The target is an Immunity protein 30 domain-containing protein from Bhargavaea.

Target sequence: MSPARSKLIDYEKLPDIISTAELNKLFKEVLELYQQKVYKSHEFLEILFELASRQALTYEILAPEIKSEIDKELCELWNTETYDEVDANLSIVLMLGLENCFEKIKKSLDEDQMSPEIRLEIEQAIKEAGDNISDPYWGMKE

Starting antibody Fv, numbered sequentially along each chain: VH: EVQLQQSGPELVKPGASVKISCKASGYNFTSFSMNWVKQSHGKSLEWIGNIYPGSGDTSYNQKFKGKATLTVDKSSTTAYMELRSLTSEDSAVYYCTRWLAPLKLFDYWGQGTTLTVSS VL: DIVMTQSHKFMSTSVGDRVSITCKASQDISYRLAWYQQKPGQSPKLLIYSRSRRYTGVPDRFTGSGSGTDFTFTISSVQAEDLAVYYCQQSSFGSSTFGGGTKLEIK

Predicted structure:
């Protein structure tokens, strides 16, 4: 166990409402710890889900630099092997408006080996996102 | 503010059809699927099906295929559910509700439409 | 299909009590569990999503917990206005199903 792991935040116990400034700091910290191999991929996705669901309730788009880094990491993590990872990755992509990862996800529908449940998840997300992936709030603000 | 306003109570005879409306306001109608849920007296909530207002695509719970038909009118931001060949087992409260895809939940519900099928 | 079971159809309690309502899934549904409140004569209202997260405006006396197939909804100090039926809902694997509901009666 590394010293960095002994100081890890229990992200499930974060307040339901957090300022955008604090969320930016938390996203950056999680990215750094993941890049340092403190978190495995499934842990990283779980933490990103906790942060992204709180970001979604701010009605503000994540800072561009942080958003771009998350987009890159989720693109690299994307695979269609387990339902739980697909569900988490796809939900984060939709909540944060991650354009590049969403394009990769759509292209993965060309794969022969995808389970019906995973294929259904991706197809539903495409119908829901339409042409507005880059602004996850455009439909909610009217 | 998001609002889903449903049409009023219906009293109909067995064998007839009924069309229930759900008027949406306060959000972009084509950005969310519209879902319909049946609540029988003393029973749980049952998902009937959904419609994507932008494309008109529908999906149905197998139990309701042939019973329910979902449509939309984008210009009036209104969703419709038609129930055919009514029997007493179709007597229930019917809700329209909005699906929030990233969180996979129903965040706004209409007030419900009571359907009574009686001879 | 995934079956959601709420083993108690009715529960009686008093104002100020702590009450917990359980929901069992027929298979592992990860974190995709929500809780809805339906007060008499009203439509369902979302309280908890993603097993433990409060939706906007939900009082902190309402909490959710659980893992795997076993989920719990807790009211830490029951209020008179909490008289309602509570439903769990799963939304994994491209489907959505509800539990049978638990009616909370206030003495």

All structures and binding changes here are computed predictions for each variant, not measurements.

## Round 1: VL 29 and 91

VL takes valine in place of Ile29, which has no steady target contact, and leucine in place of Ser91, which grazes target Tyr83. With both installed, the binder is predicted to perform about equally, so the starting design remains the current lead. Neither new side chain engages the target more closely, which probably explains the tie.

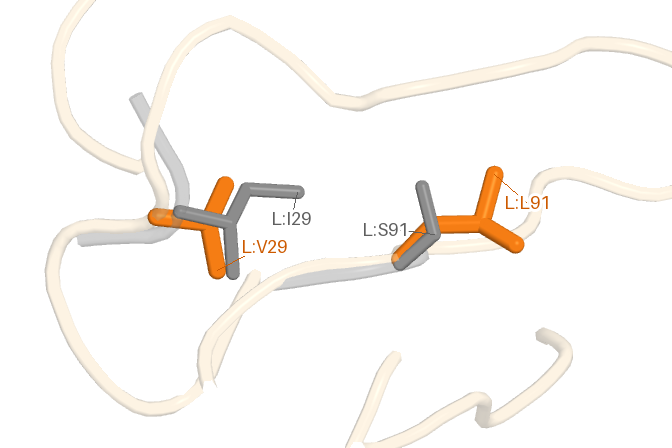
Leucine in place of VL Ser91 and valine in place of VL Ile29, with old side chains gray and new ones orange; target residues, blue elsewhere, are too distant to appear. Throughout, dashed lines are the polar contacts of just the one model drawn; the text counts only contacts that most of the models share.

## Round 2: VL 30 and 93

VL takes lysine in place of Ser30, which brushes target Asp84, and tyrosine in place of Phe93, which rests against target Tyr83 and Glu117. Relative to the current lead, the pair makes an equivalent binder in the model and is not kept. VL Lys30 forms a salt bridge with target Asp84 while VL Tyr93 loses the Glu117 packing, so gain and loss may cancel.

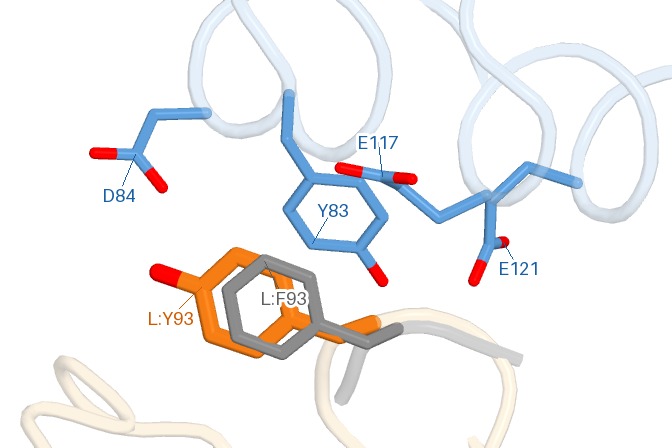
Tyrosine in place of VL Phe93, with target Tyr83, Asp84, Glu117 and Glu121.

## Round 3: VH 33 and VL 94

Proline goes in place of VH Ser33, which hydrogen-bonds to target Glu128, and tyrosine in place of VL Gly94, whose backbone bonds to target Glu121. The pair seems highly unfavorable to predicted binding and is dropped. The complex cannot be modelled reliably, so contacts offer no explanation. Proline's rigidity or the loss of a flexible glycine might distort the loops.

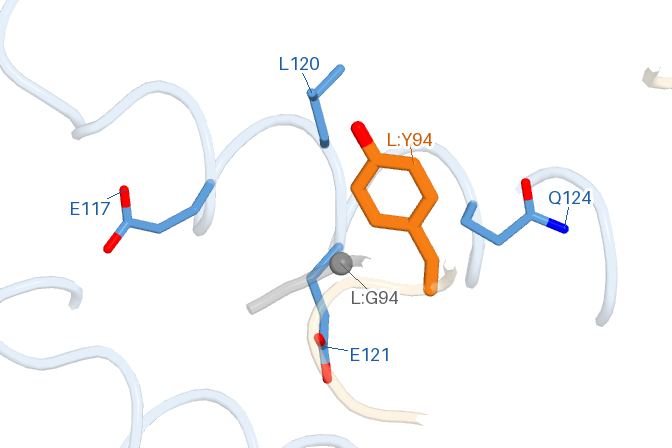
Tyrosine in place of VL Gly94, with target Glu117, Leu120, Glu121 and Gln124.

## Round 4: VL 31, 51 and 56

VL takes arginine in place of Tyr31, lysine in place of Arg51 and alanine in place of Thr56. The old residues respectively lie against target Phe49, pair with Glu12 and graze Leu57. With these installed, the binder is predicted to be superior and becomes the current lead. VL Arg31 keeps the Phe49 contact and adds salt bridges to target Glu46 and Asp87, while the other two make no steady contact. Charge pairing may help, but no single mutation can be credited.

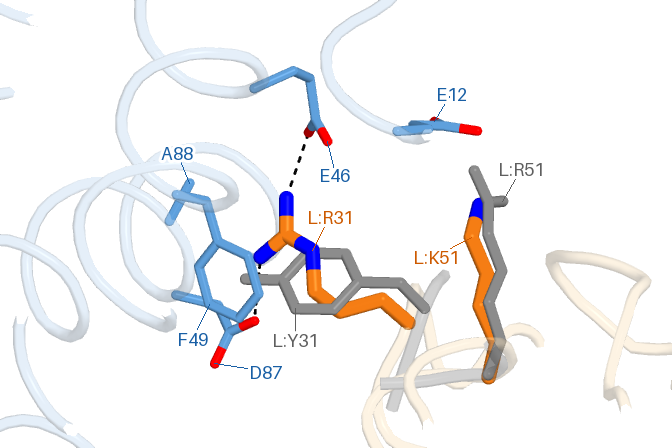
Arginine in place of VL Tyr31 and lysine in place of VL Arg51, with target Glu12, Glu46, Phe49 and Asp87.

## Round 5: VL 50 and 54

VL takes glycine in place of Ser50, which sits against target Phe49, and glutamine in place of Arg54, which pairs with target Asp16. Relative to the current lead, this makes a poorer predicted binder and is discarded. The Phe49 contact disappears and neutral glutamine cannot form the salt bridge; either loss could be responsible.

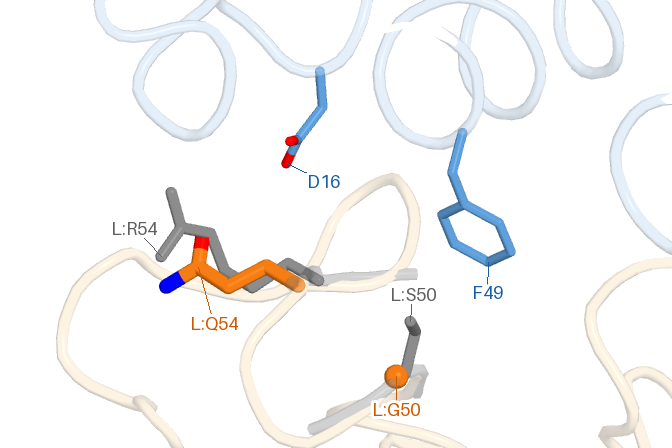
Glutamine in place of VL Arg54 and glycine in place of VL Ser50, with target Asp16 and Phe49.

## Round 6: VH 31

Glycine goes in place of VH Ser31, which lies against target Trp138 and Gly139. The mutation appears favorable to predicted binding and is carried forward. Glycine itself only skims the target, but nearby VH Asn28 gains a backbone hydrogen bond with target Lys141. Removing the side chain may let CDR-H1 settle better along this stretch.

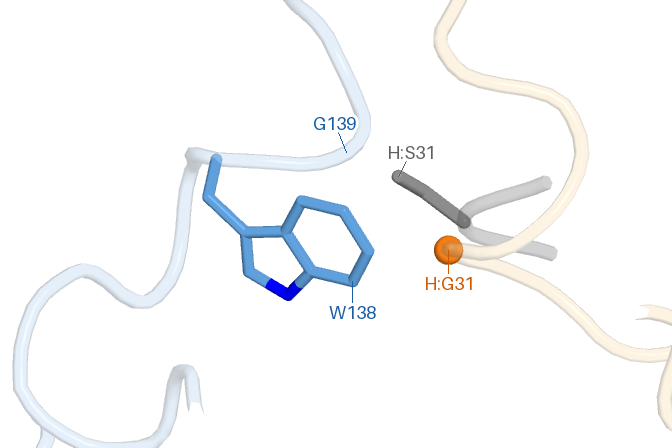
Glycine in place of VH Ser31, with target Trp138 and Gly139.

## Round 7: VL 29

Valine in place of VL Ile29, which has no steady target contact, is now tried alone. With it installed, the binder is expected to be equivalent, and the current lead stands. Valine also stays off the target. Polar contacts appear elsewhere, including a salt bridge from VL Arg31 to target Asp84, without evident benefit.

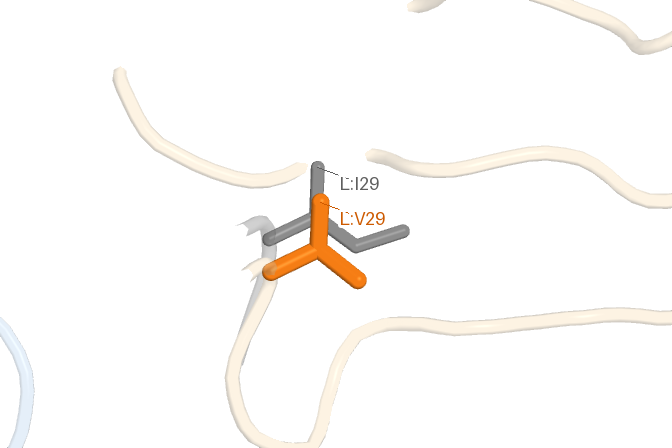
Valine in place of VL Ile29, with no target residue near enough to draw.

## Round 8: VL 31

Tyrosine returns in place of VL Arg31, which pairs with target Glu46 and leans on Phe49. Relative to the current lead, this makes a comparable binder in the model, and arginine stays. Tyrosine keeps the Phe49 contact without the salt bridge, while VH Ser33 gains a hydrogen bond to target Glu128. In this background, the charge seems dispensable.

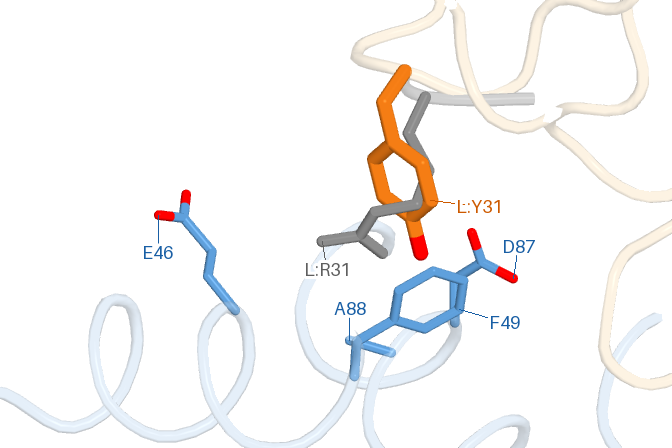
Tyrosine in place of VL Arg31, with target Glu46, Phe49, Asp87 and Ala88.

## Round 9: VH 28 and 104

VH takes threonine in place of Asn28 and arginine in place of Lys104. The asparagine lies along target Trp138 and Gly139, with backbone bonds to Gly139 and Lys141; the lysine bonds to target Tyr83 and pairs with Asp87 and Glu121. Together the mutations seem favorable to computed binding, and both join the current lead.

VH Thr28 keeps all but the Lys141 bond. VH Arg104 pairs with target Glu128 instead, while VH Pro102 reaches target Tyr137 and VH Leu103 reaches target Ala56. A reseated CDR-H3 may explain the gain, though neither mutation is tested alone.

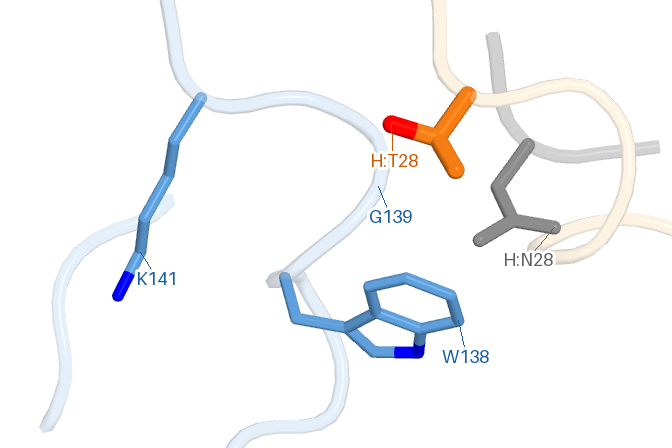
Threonine in place of VH Asn28, with target Trp138, Gly139 and Lys141.

## Round 10: VH 32 and 52, VL 31

The mutations are leucine in place of VH Phe32, asparagine in place of VH Tyr52 and tyrosine in place of VL Arg31. On the target, the first position touches Gly139 and Met140, the second Gln124, Lys127 and Glu128, and the third Phe49. With all three installed, the binder is predicted to be far inferior and is dropped. VH Leu32 keeps its neighbors and VL Tyr31 adds hydrogen bonds, but the short VH Asn52 loses contact. That loss may contribute, although the effects cannot be separated.

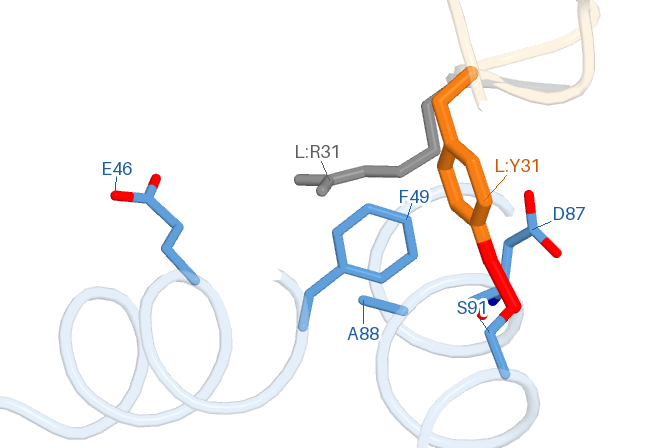
Tyrosine in place of VL Arg31, with target Glu46, Phe49, Asp87 and Ser91.

## Round 11: VH 52 and 100, VL 30

Leucine goes in place of VH Tyr52, which bonds to target Gln124 and covers Lys127 and Glu128. With it come phenylalanine in place of VH Leu100, which grazes target Met140, and glycine in place of VL Ser30, which touches target Tyr83 and bonds to Asp87. Relative to the current lead, these make a poorer predicted binder and are not kept. VH Phe100 settles against target Tyr137 and Met140, but VH Leu52 holds only Lys127 and VL Gly30 nearly loses touch. The lost hydrogen bonds may outweigh the added packing.

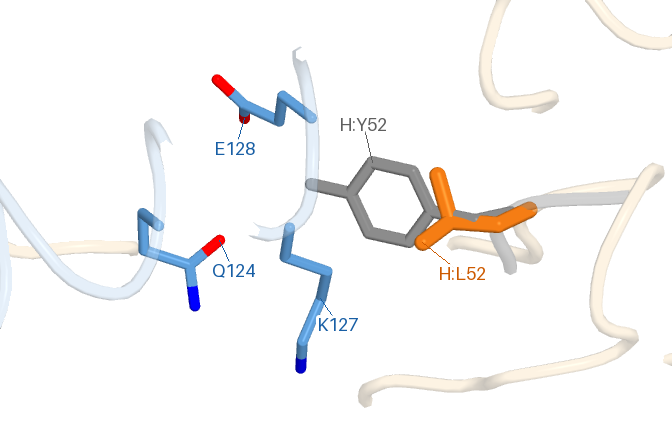
Leucine in place of VH Tyr52, with target Gln124, Lys127 and Glu128.

## Round 12: VH 52 and 99, VL 31

Leucine goes in place of both VH Tyr52, which contacts target Gln124, Lys127 and Glu128, and VH Trp99, which hydrogen-bonds to Glu128. Tyrosine goes in place of VL Arg31, next to target Phe49. The combination seems strongly unfavorable to modelled binding and is discarded. Neither leucine side chain can hydrogen-bond, which likely loosens the hold around target Glu128. VL Tyr31 still meets Phe49 but could also contribute.

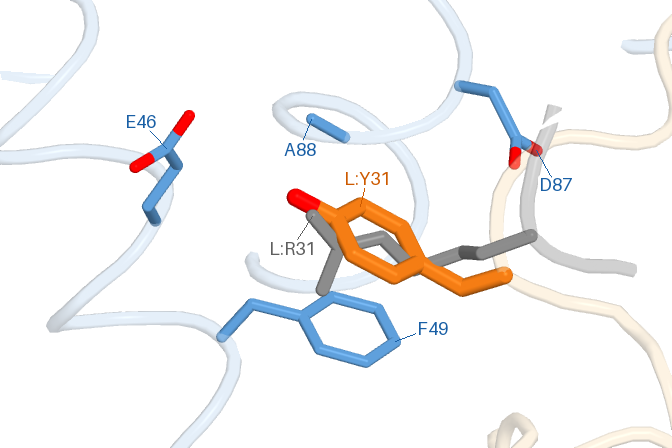
Tyrosine in place of VL Arg31, beside target Glu46, Phe49, Asp87 and Ala88.

## Round 13: VL 30

The only mutation is glycine in place of VL Ser30, which sits against target Tyr83 and hydrogen-bonds to Asp87. With it installed, the binder is predicted to be inferior, so serine stays. Glycine merely brushes both residues, and VL Arg32 loses its packing against Asp87. The serine hydroxyl probably helps anchor CDR-L1, and its loss could account for much of round 11.

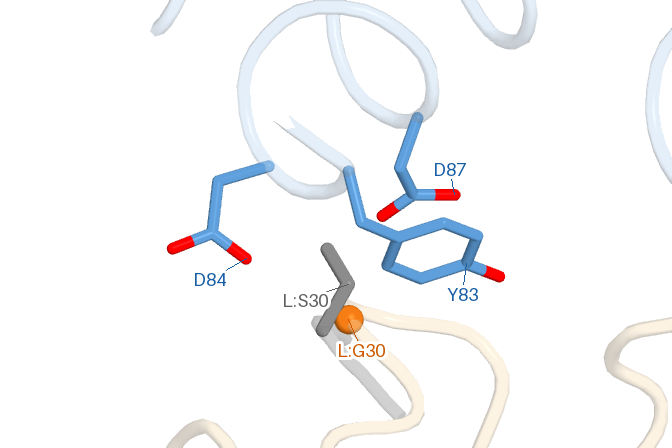
Glycine in place of VL Ser30, with target Tyr83, Asp84 and Asp87.

## Round 14: VL 32 and 92

VL takes asparagine in place of Arg32, which forms salt bridges with target Asp87 and Glu121, and alanine in place of Ser92. Both old residues hydrogen-bond to target Tyr83. Relative to the current lead, the pair makes a weaker binder in the model and is dropped. VL Asn32 bonds to Tyr83 and Asp87 but has no charge, and VL Ala92 keeps only its packing. Removing a cation from this acidic patch is a plausible cause.

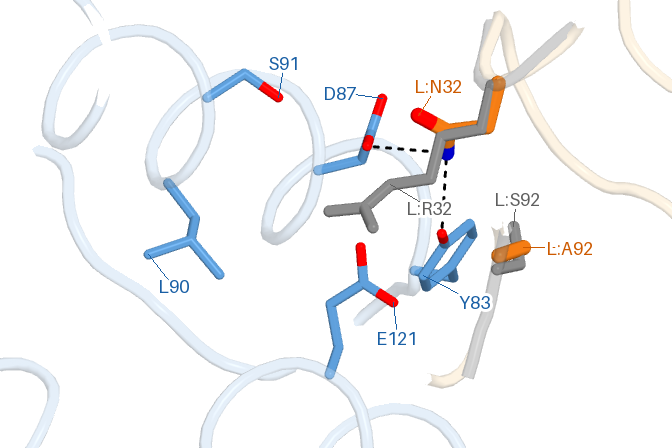
Asparagine in place of VL Arg32 and alanine in place of VL Ser92, with target Tyr83, Asp87 and Glu121.

## Round 15: VH 103 and VL 94

Arginine goes in place of VH Leu103, which nestles against target Ala56 and Met95, and lysine in place of VL Gly94, which skims target Glu121 and Gln124. The pair appears very unfavorable to predicted binding, and the current lead stands. VH Arg103 loses Met95, and VL Lys94 finds no salt bridge. A charge may be costly at that nonpolar site, and VL 94 may need glycine, which would also fit round 3.

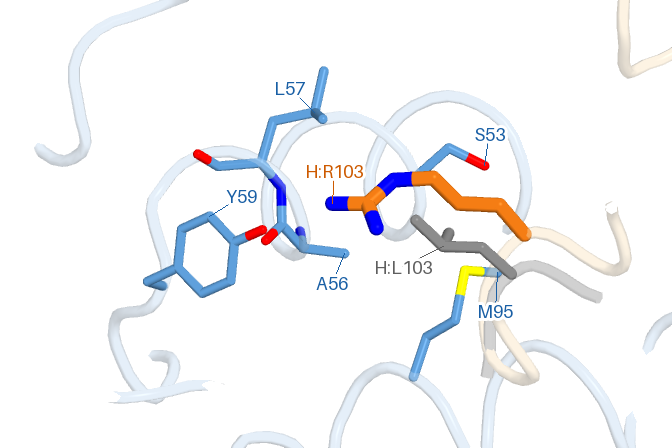
Arginine in place of VH Leu103, with target Ser53, Ala56, Leu57, Tyr59 and Met95.

## Round 16: VH 100 and VL 29

Phenylalanine goes in place of VH Leu100 and valine in place of VL Ile29; the old residues lightly touch target Met140 and Tyr83, respectively. With both installed, the binder is expected to be about equivalent, and neither is kept. The new ring meets target Tyr59, Tyr137 and Met140, but VL Gln27 and Arg53 lose hydrogen bonds, perhaps offsetting it.

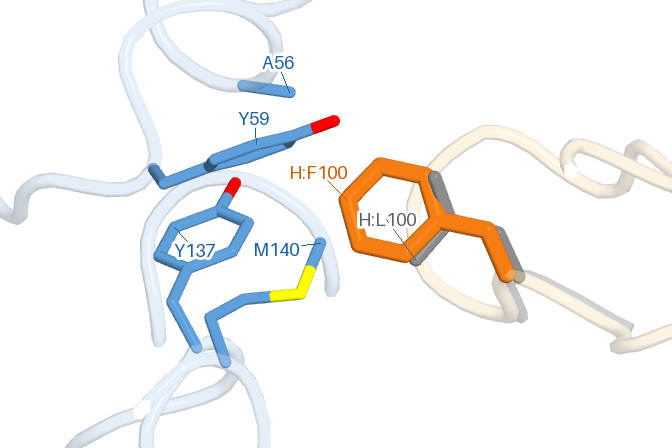
Phenylalanine in place of VH Leu100, with target Ala56, Tyr59, Tyr137 and Met140.

## Round 17: VL 31

Tyrosine in place of VL Arg31, which rests on target Phe49, is again tried alone. Relative to the current lead, it makes a far poorer predicted binder and is rejected. Tyrosine keeps Phe49 and adds contacts with target Asp87 and Ser91, yet VH Trp99 and VL Gln27 lose hydrogen bonds and VL Ser30 stops packing against target Tyr83. Since the same mutation is neutral in round 8, the arrangement reached in round 9 may accommodate the ring poorly. This mutation could also explain much of rounds 10 and 12.

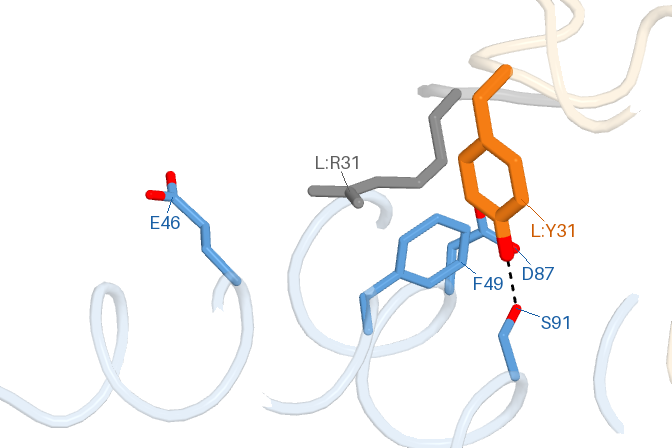
Tyrosine in place of VL Arg31, beside target Glu46, Phe49, Asp87 and Ser91.

## The final design

The best design is the lead from round 9, predicted to bind far better than the start. It carries VH Thr28, Gly31 and Arg104 with VL Arg31, Lys51 and Ala56.

Final sequence: VH: EVQLQQSGPELVKPGASVKISCKASGYTFTGFSMNWVKQSHGKSLEWIGNIYPGSGDTSYNQKFKGKATLTVDKSSTTAYMELRSLTSEDSAVYYCTRWLAPLRLFDYWGQGTTLTVSS VL: DIVMTQSHKFMSTSVGDRVSITCKASQDISRRLAWYQQKPGQSPKLLIYSKSRRYAGVPDRFTGSGSGTDFTFTISSVQAEDLAVYYCQQSSFGSSTFGGGTKLEIK

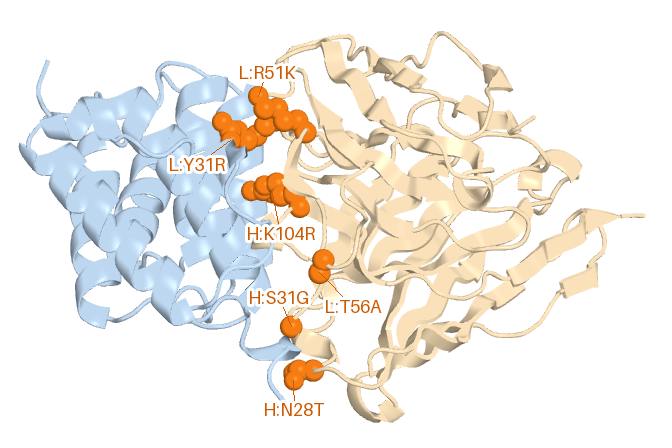
The final complex, with the target pale blue, the binder pale orange and side chains that differ from the start as orange spheres.

## What the target wants

The predictions favor cations and hydrogen-bond donors facing the target's acidic residues: VL Ser30 at Asp87, VL Arg32 at Asp87 and Glu121, VL Arg54 at Asp16, and VH Trp99 and Arg104 at Glu128. They also favor nonpolar VH Leu103 against target Ala56 and Met95, aromatic VH Tyr52 over target Lys127, glycine at VH 31 near target Trp138, and arginine at VL 31 against target Phe49. Single mutations support VH Gly31, VL Ser30 and, in the final background, VL Arg31; the rest is inferred from combinations.

The predictions argue against stripping those polar contacts, restoring tyrosine at VL 31 in the final design and, less certainly, placing a charge at VH 103, proline at VH 33 or a large side chain at VL 94.